Q: How does a binder grip a site where greasy side chains lie scattered among charged ones, across strands, helices and loops? The target is a DUF4911 domain-containing protein from a Syntrophobacteraceae bacterium.

Target sequence: MPDVIPTHCTVWHLIIRPREIHFLRFILEAYEGVATLTTLEPKLGLIRLNIARGCEGEVEMILKGEEGRLQYRFMQTARVGSHPRGASS

Starting minibinder: QLSPFDSASEAEELLREIRRALERQERRMKRKGASDEARETIAELRRIIEWLERRIRELEREEREAAA

Here is the predicted structure of the unmutated complex.
Amino acid sequence: MPDVIPTHCTVWHLIIRPREIHFLRFILEAYEGVATLTTLEPKLGLIRLNIARGCEGEVEMILKGEEGRLQYRFMQTARVGSHPRGASS
Amino acid sequence: QLSPFDSASEAEELLREIRRALERQERRMKRKGASDEARETIAELRRIIEWLERRIRELEREEREAAA
């Protein structure tokens, strides 16, 4: 949610079937405020998801529910858009 | 859960595809002029390439150690 308090987002990079980019974008928009999708390379199906803090599990559920259709693979760059935190918890 | 690559070979194939995508984006930028979005996309692709190169080295090392 946009407000005056600082928030962090989680960034995931995925490769999905190119023709399903529009489908995934549509689903994410229906879950208002969960995540936004940016297409980095449409021919390859390379996308970035900017996930609202605390919504990572919901986004995983969405992806898993459509995995046969999306054929996604994660690229482990999840901390690119986040501030580093050195300590655990 | 993250879904990593099964092998160094699979990661190398993806790296080649992403390098080709970067080249296409760079050519497009030269023809149309740079926008902030194009610059950000190119920077993101370069970071992904760097991450993949490191990951490939890690996978190759793991495969050698598993064979020993």

A: It has to cover the hydrocarbon while leaving charges with partners or water. This 68-residue binder uses two helices and an N-terminal loop. All structures and binding outcomes here are computed, not measured.

Q: Binder loop residue Phe5 grazes target Arg73, and Asp6 has no lasting contact. How is p.Phe5Leu/p.Asp6Glu categorised?

A: As affinity-enhancing in prediction, so it becomes the running best. Leu5 brushes target Arg73 and Phe74, and Glu6 stays free. Binder Leu2 gains packing on target Leu63, and binder Ile18 on target Leu46. The binder may settle better, though neither substitution is isolated.

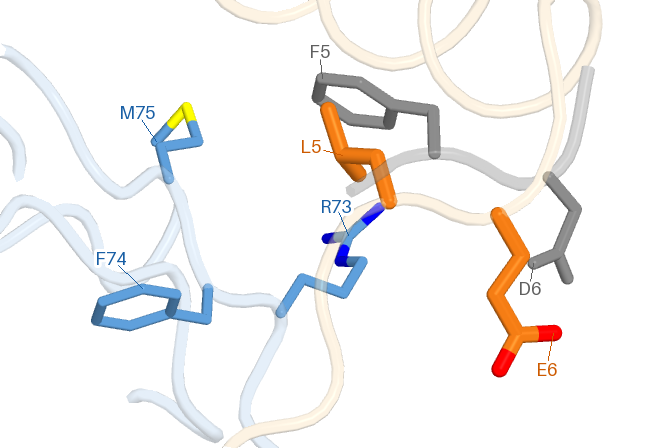
The p.Phe5Leu/p.Asp6Glu mutant, old side chains gray and new orange, with target Arg73, Phe74 and Met75 in blue. The close-ups each come from a single predicted structure, whose polar contacts are dashed; some don't hold up in repeat predictions, and the text doesn't count them.

Q: Ile48, in the binder's second helix, rests against target His13, Leu46 and Met75. Is p.Ile48Gln a weaker or stronger partner?

A: Weaker, by prediction. Gln48 only skims target His13, Met75 and Gln76. A polar amide probably suits this largely hydrophobic patch poorly.

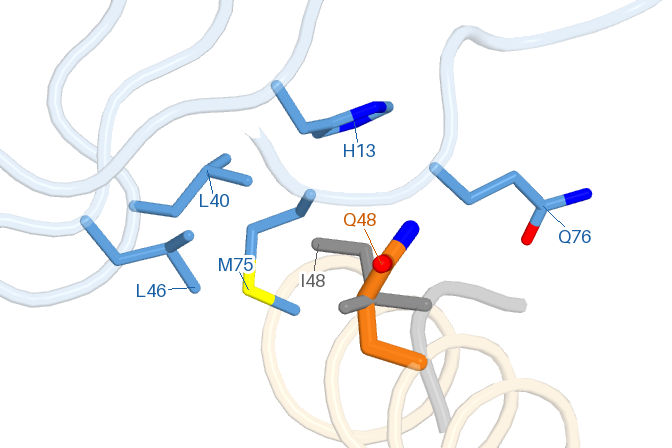
The p.Ile48Gln substitution with target His13, Leu46, Met75 and Gln76.

Q: Binder loop residue Ser3 lightly touches target Tyr72 and Phe74. Does p.Ser3Lys outperform the running best?

A: Yes, it is predicted to, and it is kept. Lys3 brushes the same residues plus target Glu67. Charge attraction may help, but such faint contacts explain little.

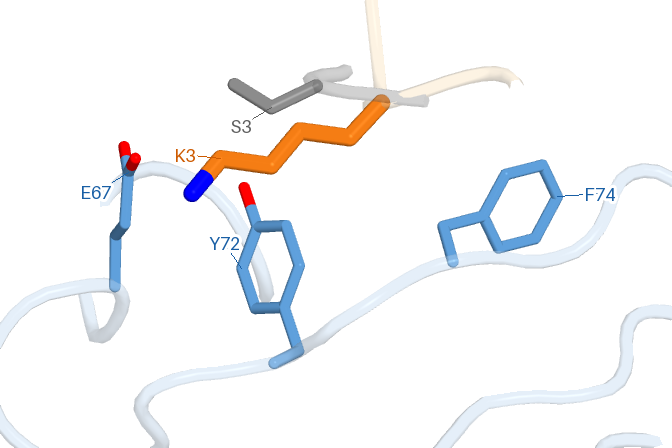
The p.Ser3Lys substitution with target Glu67, Tyr72 and Phe74.

Q: Gln25, in the binder's first helix, grazes target Leu40, Glu41 and Pro42. Which category fits p.Gln25His?

A: Affinity-enhancing, as modelled, and it carries forward. His25 hydrogen-bonds to target Glu41, perhaps because the rigid ring presents its donor well. Farther off, binder Lys3 gains backbone hydrogen bonds to target Tyr72 and Phe74.

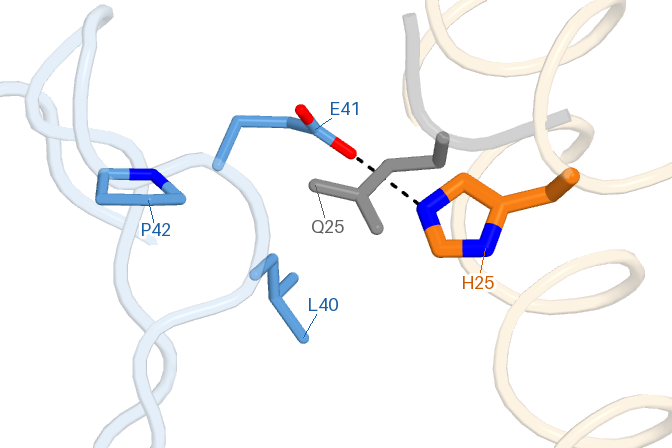
The p.Gln25His substitution with target Leu40, Glu41 and Pro42.

Q: Binder Leu5 now lies against target Arg73 and Met75, while second-helix Leu52 has no stable contact. Is p.Leu5Pro/p.Leu52Ala weaker or stronger?

A: Predicted weaker. Pro5 merely brushes target Phe74, and Ala52 remains uninvolved. Binder Lys3 loses its hold on target Tyr72, suggesting a disturbed loop, though this pair alone cannot assign blame.

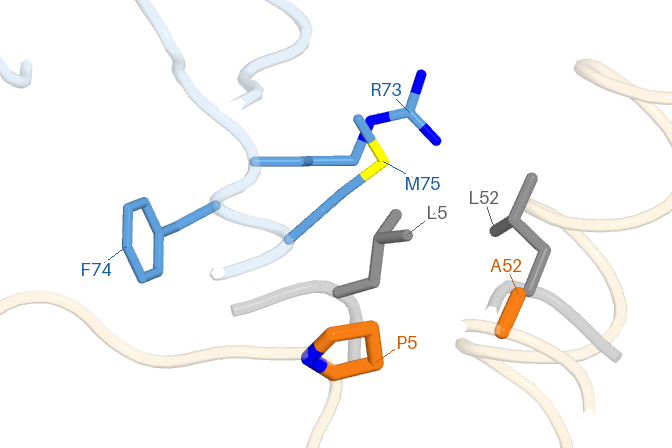
The p.Leu5Pro/p.Leu52Ala mutant with target Arg73, Phe74 and Met75.

Q: The binder's first-helix Glu17 leans on target Leu44. Does p.Glu17Phe/p.Leu52Val, which also changes the uninvolved Leu52, beat the running best?

A: No, its computed binding is far poorer. Phe17 still meets Leu44, and Val52 grazes target Met75, but binder Leu5 loses its packing on Met75. Either the bulky ring or valine, a poor helix former, might shift the fit.

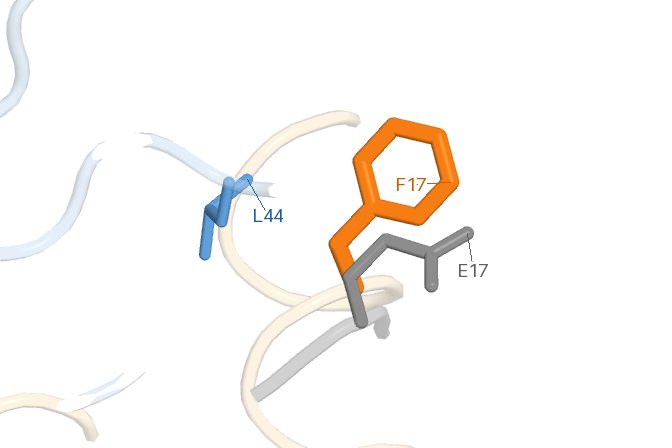
The p.Glu17Phe substitution with target Leu44.

Q: How is p.Leu5Pro alone categorised, replacing the leucine that covers target Arg73 and Met75?

A: Affinity-reducing, in prediction. Pro5 again only skims target Phe74, binder Leu2 loses target Lys64, and binder Lys3 loses target Tyr72. Proline thus suffices for the damage, probably by removing leucine's reach and constraining the backbone.

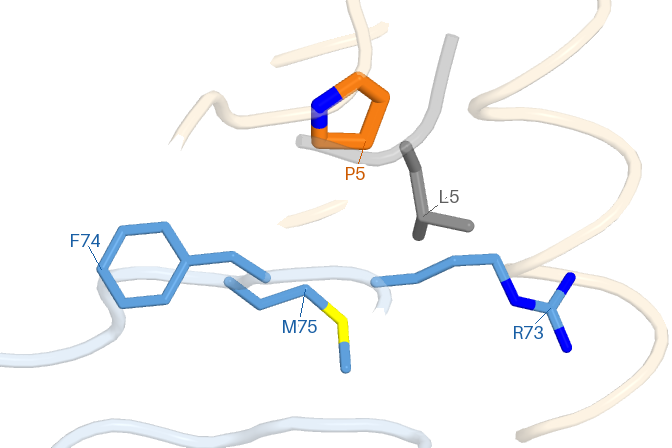
The p.Leu5Pro substitution with target Arg73, Phe74 and Met75.

Q: Back at binder Ile48, against target His13, Leu46 and Met75, is p.Ile48Thr a weaker or stronger partner?

A: Much weaker, as modelled. Thr48 hardly reaches those residues, and binder Glu44 stops packing against His13. Threonine keeps the branching but is smaller and polar, so it likely covers the patch badly.

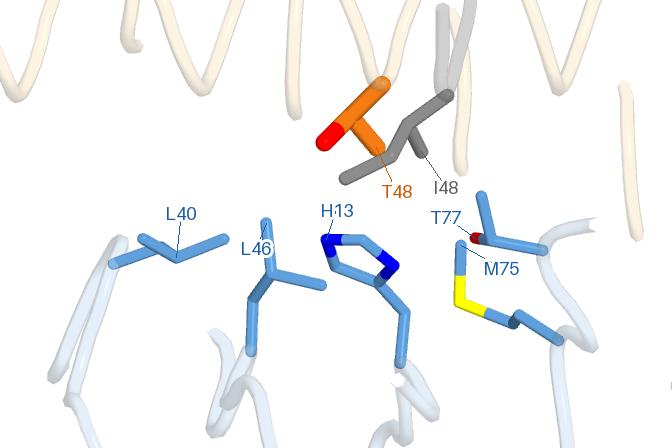
The p.Ile48Thr substitution with target His13, Leu40, Leu46 and Met75.

Q: Binder Lys3 rests on target Tyr72 and hydrogen-bonds through its backbone to Tyr72 and Phe74. Does p.Lys3Asn outperform the running best?

A: No, it is predicted to underperform. Asn3 keeps the Tyr72 packing and Phe74 bond, but trades the Tyr72 hydrogen bond for one to target Glu67. Lysine's length or charge may matter.

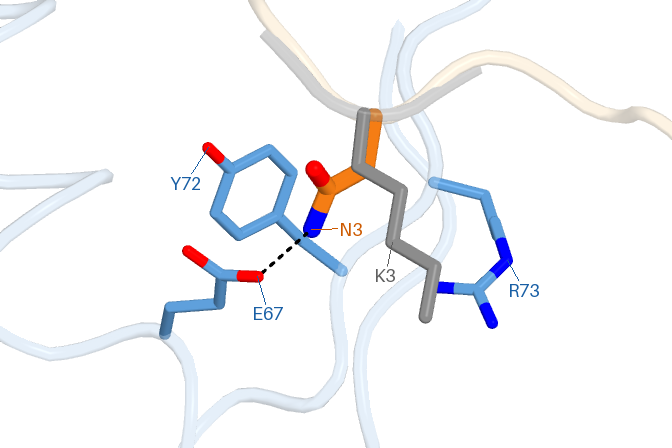
The p.Lys3Asn substitution with target Glu67, Tyr72 and Arg73.

Q: Starting from those same lysine contacts, where does p.Lys3Tyr fall?

A: It is computed to be strongly affinity-reducing. Tyr3 lies against target Tyr72, but the backbone bonds vanish. So do binder Leu5's packing and the salt bridge from binder Glu10 to target Arg73. The ring seems to dislodge the loop.

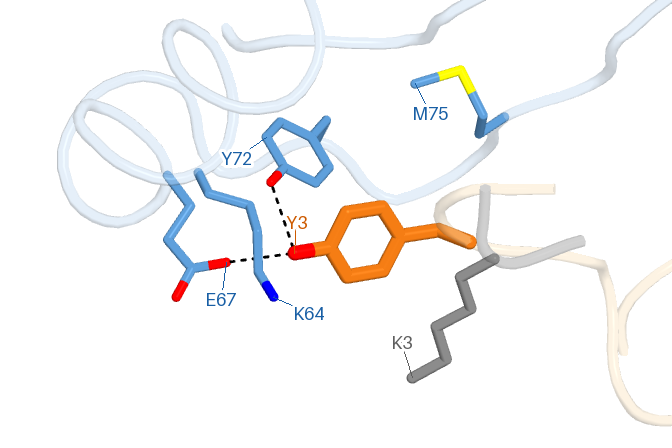
The p.Lys3Tyr substitution, old binder laid onto the new pose, with target Lys64, Glu67, Tyr72 and Met75.

Q: On the binder's second helix, Glu40 has no lasting contact. Glu44 touches target Leu40, hydrogen-bonds to His13 and forms a salt bridge with Arg48. Is p.Glu40Gln/p.Glu44Asp weaker or stronger?

A: Stronger, by prediction, and it becomes the running best. Asp44 keeps those interactions, while Gln40 settles against target Arg48. The added packing or the shorter, less flexible acid could be responsible.

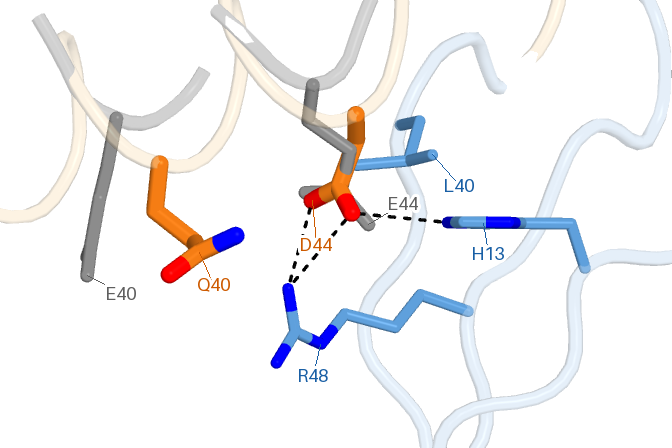
The p.Glu40Gln/p.Glu44Asp mutant with target His13, Leu40 and Arg48.

Q: Does p.Glu17Leu, at the binder position resting on target Leu44, outperform that design?

A: No, they are predicted to perform alike, so Glu17 stays. Leu17 also rests on Leu44, and binder Gln40 gains a hydrogen bond to target Arg48. Glutamate's hydrocarbon stem may already provide enough contact.

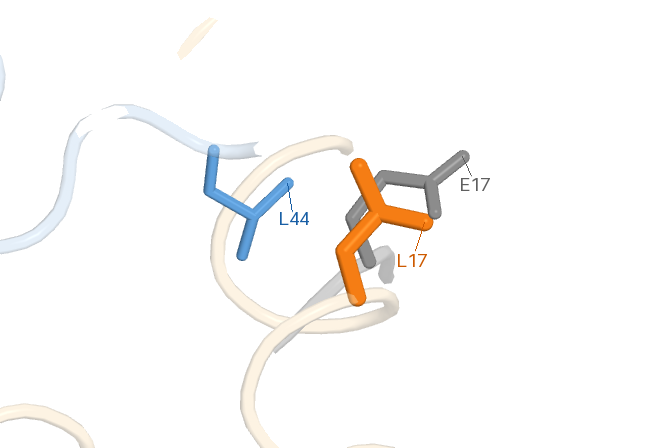
The p.Glu17Leu substitution with target Leu44.

Q: Binder loop residue Pro4 skims target Arg73 and Phe74, and second-helix Arg55 has no stable contact. How is p.Pro4Gly/p.Arg55Gln categorised?

A: Sharply affinity-reducing, as computed. Gly4 only grazes Arg73, Gln55 stays free, and binder Lys3 loses its packing on target Tyr72. Glycine might loosen the loop, but this mutant cannot separate the substitutions.

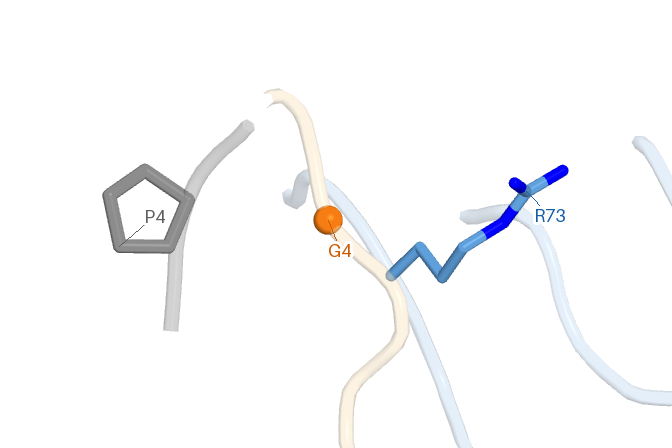
The p.Pro4Gly substitution, old binder laid onto the new pose, with target Arg73.

Q: The binder's terminal Gln1 brushes target Glu60, Lys64 and Tyr72, and its Ile48 covers target His13, Leu46 and Met75. Is p.Gln1Ser/p.Ile48Val weaker or stronger?

A: Apparently neither, in prediction, so the running best stands. Ser1 brushes Glu60 and Lys64, and Val48 still covers His13 and Met75. Valine is about threonine's size, which suggests that nonpolar character matters most here, although Ser1 comes with it.

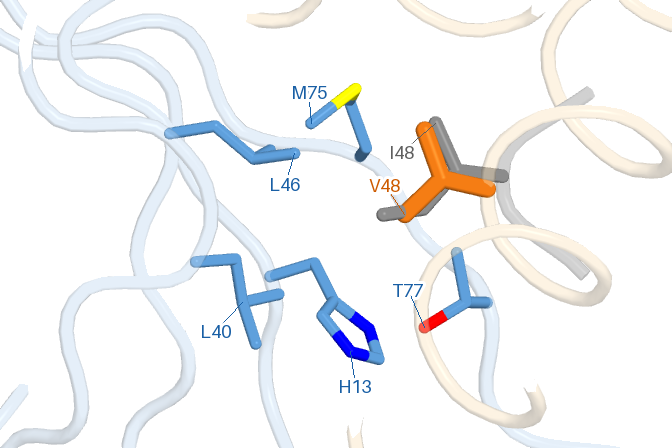
The p.Ile48Val substitution with target His13, Leu40, Leu46 and Met75.

Q: Does p.Arg55Gln alone, at a binder position without lasting target contact, outperform the running best?

A: No, its predicted binding is far worse, so the earlier pair's drop need not involve glycine. Gln55 makes no stable contact either, and binder Arg47 is no longer close to the like-charged target Arg79. These contacts do not explain the loss.

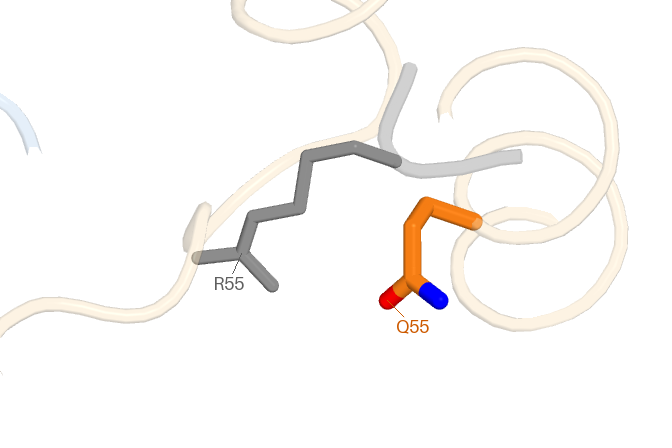
The p.Arg55Gln substitution, with no target residue close enough to be drawn.

Q: Binder Lys3 now forms a salt bridge with target Glu67, lies along Tyr72 and Arg73, and bonds to Phe74's backbone. Binder Gln40 rests on target Arg48. Which category fits p.Lys3Pro/p.Gln40Glu?

A: Greatly affinity-reducing, as modelled. Pro3 keeps the Tyr72 packing and Phe74 bond but loses the salt bridge, while Glu40 gains one with Arg48. Losing lysine plausibly hurts, as in the other mutants at that position, but Glu40 may contribute.

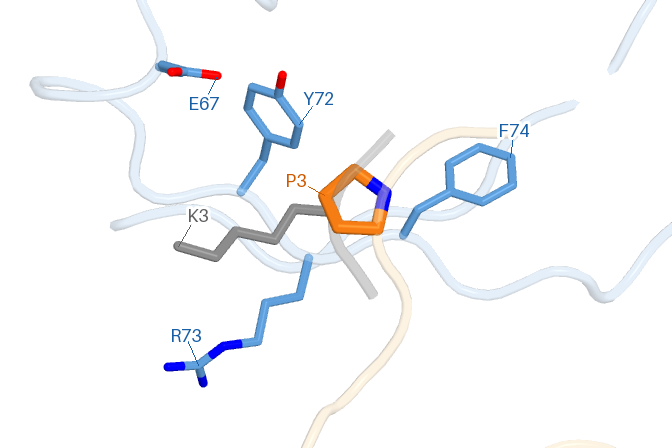
The p.Lys3Pro substitution with target Glu67, Tyr72, Arg73 and Phe74.

Q: The binder's second-helix Trp51 spans target Met75, Gln76 and Thr77 and hydrogen-bonds to Gln76's backbone. Its Gln40 still meets target Arg48. Is p.Gln40Trp/p.Trp51Asp weaker or stronger?

A: Far weaker, by prediction. Trp40 rests on target Arg85 instead, Asp51 touches and hydrogen-bonds only Gln76, and the binder's loop loses packing. Removing the broad ring over Met75 is a likely cost, though neither substitution is isolated.

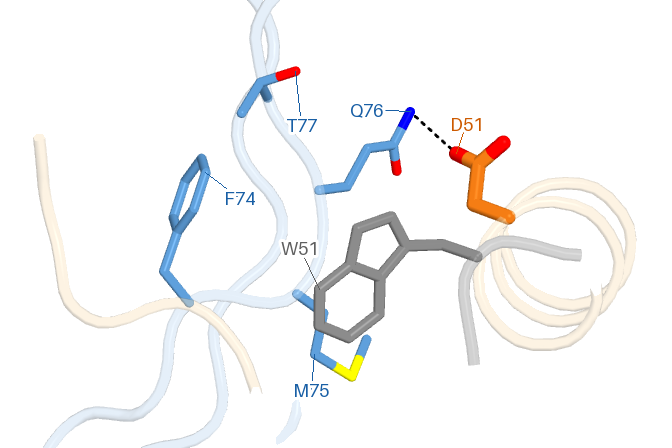
The p.Trp51Asp substitution with target Phe74, Met75, Gln76 and Thr77.

Q: Which design is best overall?

A: The one carrying p.Ser3Lys/p.Phe5Leu/p.Asp6Glu/p.Gln25His/p.Glu40Gln/p.Glu44Asp. It is predicted to bind far better than the start, with a confidently modelled interface.

Its sequence: QLKPLESASEAEELLREIRRALERHERRMKRKGASDEARQTIADLRRIIEWLERRIRELEREEREAAA

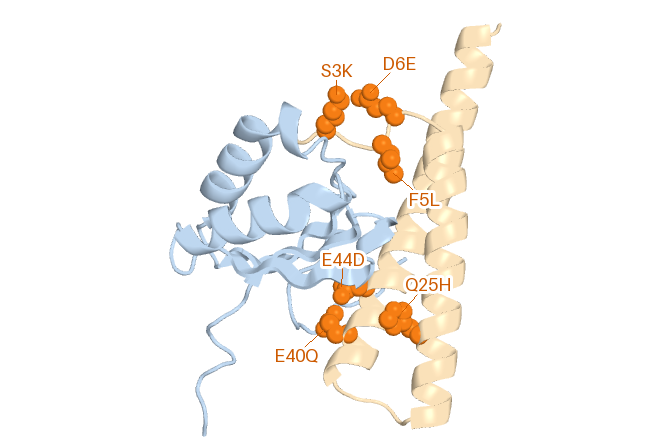
The whole final complex, target pale blue and binder pale orange, with side chains that differ from the start as orange spheres.

Q: What does this target want from a binder?

A: In the binder's loop, the predictions favor Lys3 near target Glu67, with its backbone bonded to target Phe74, and Leu5 against target Arg73. Binder Leu2, never varied, nestles among target Trp12, Leu63, Tyr72 and Phe74.

On the first helix, they favor a hydrogen-bonding His25 facing target Glu41, which also pairs with binder Arg24. Position 17 accepts glutamate or leucine.

On the second helix, they favor a nonpolar branched residue at 48 over target His13 and Met75, and Gln40 with Asp44, as a pair, beside target Arg48. Binder Trp51 probably matters, and Arg55 is favored over glutamine despite lacking stable contact.

They disfavor polar residues at binder position 48, proline at 5, and asparagine or tyrosine at 3. Proline at 3, phenylalanine at 17 and aspartate at 51 are suspect, but only on the evidence of paired substitutions.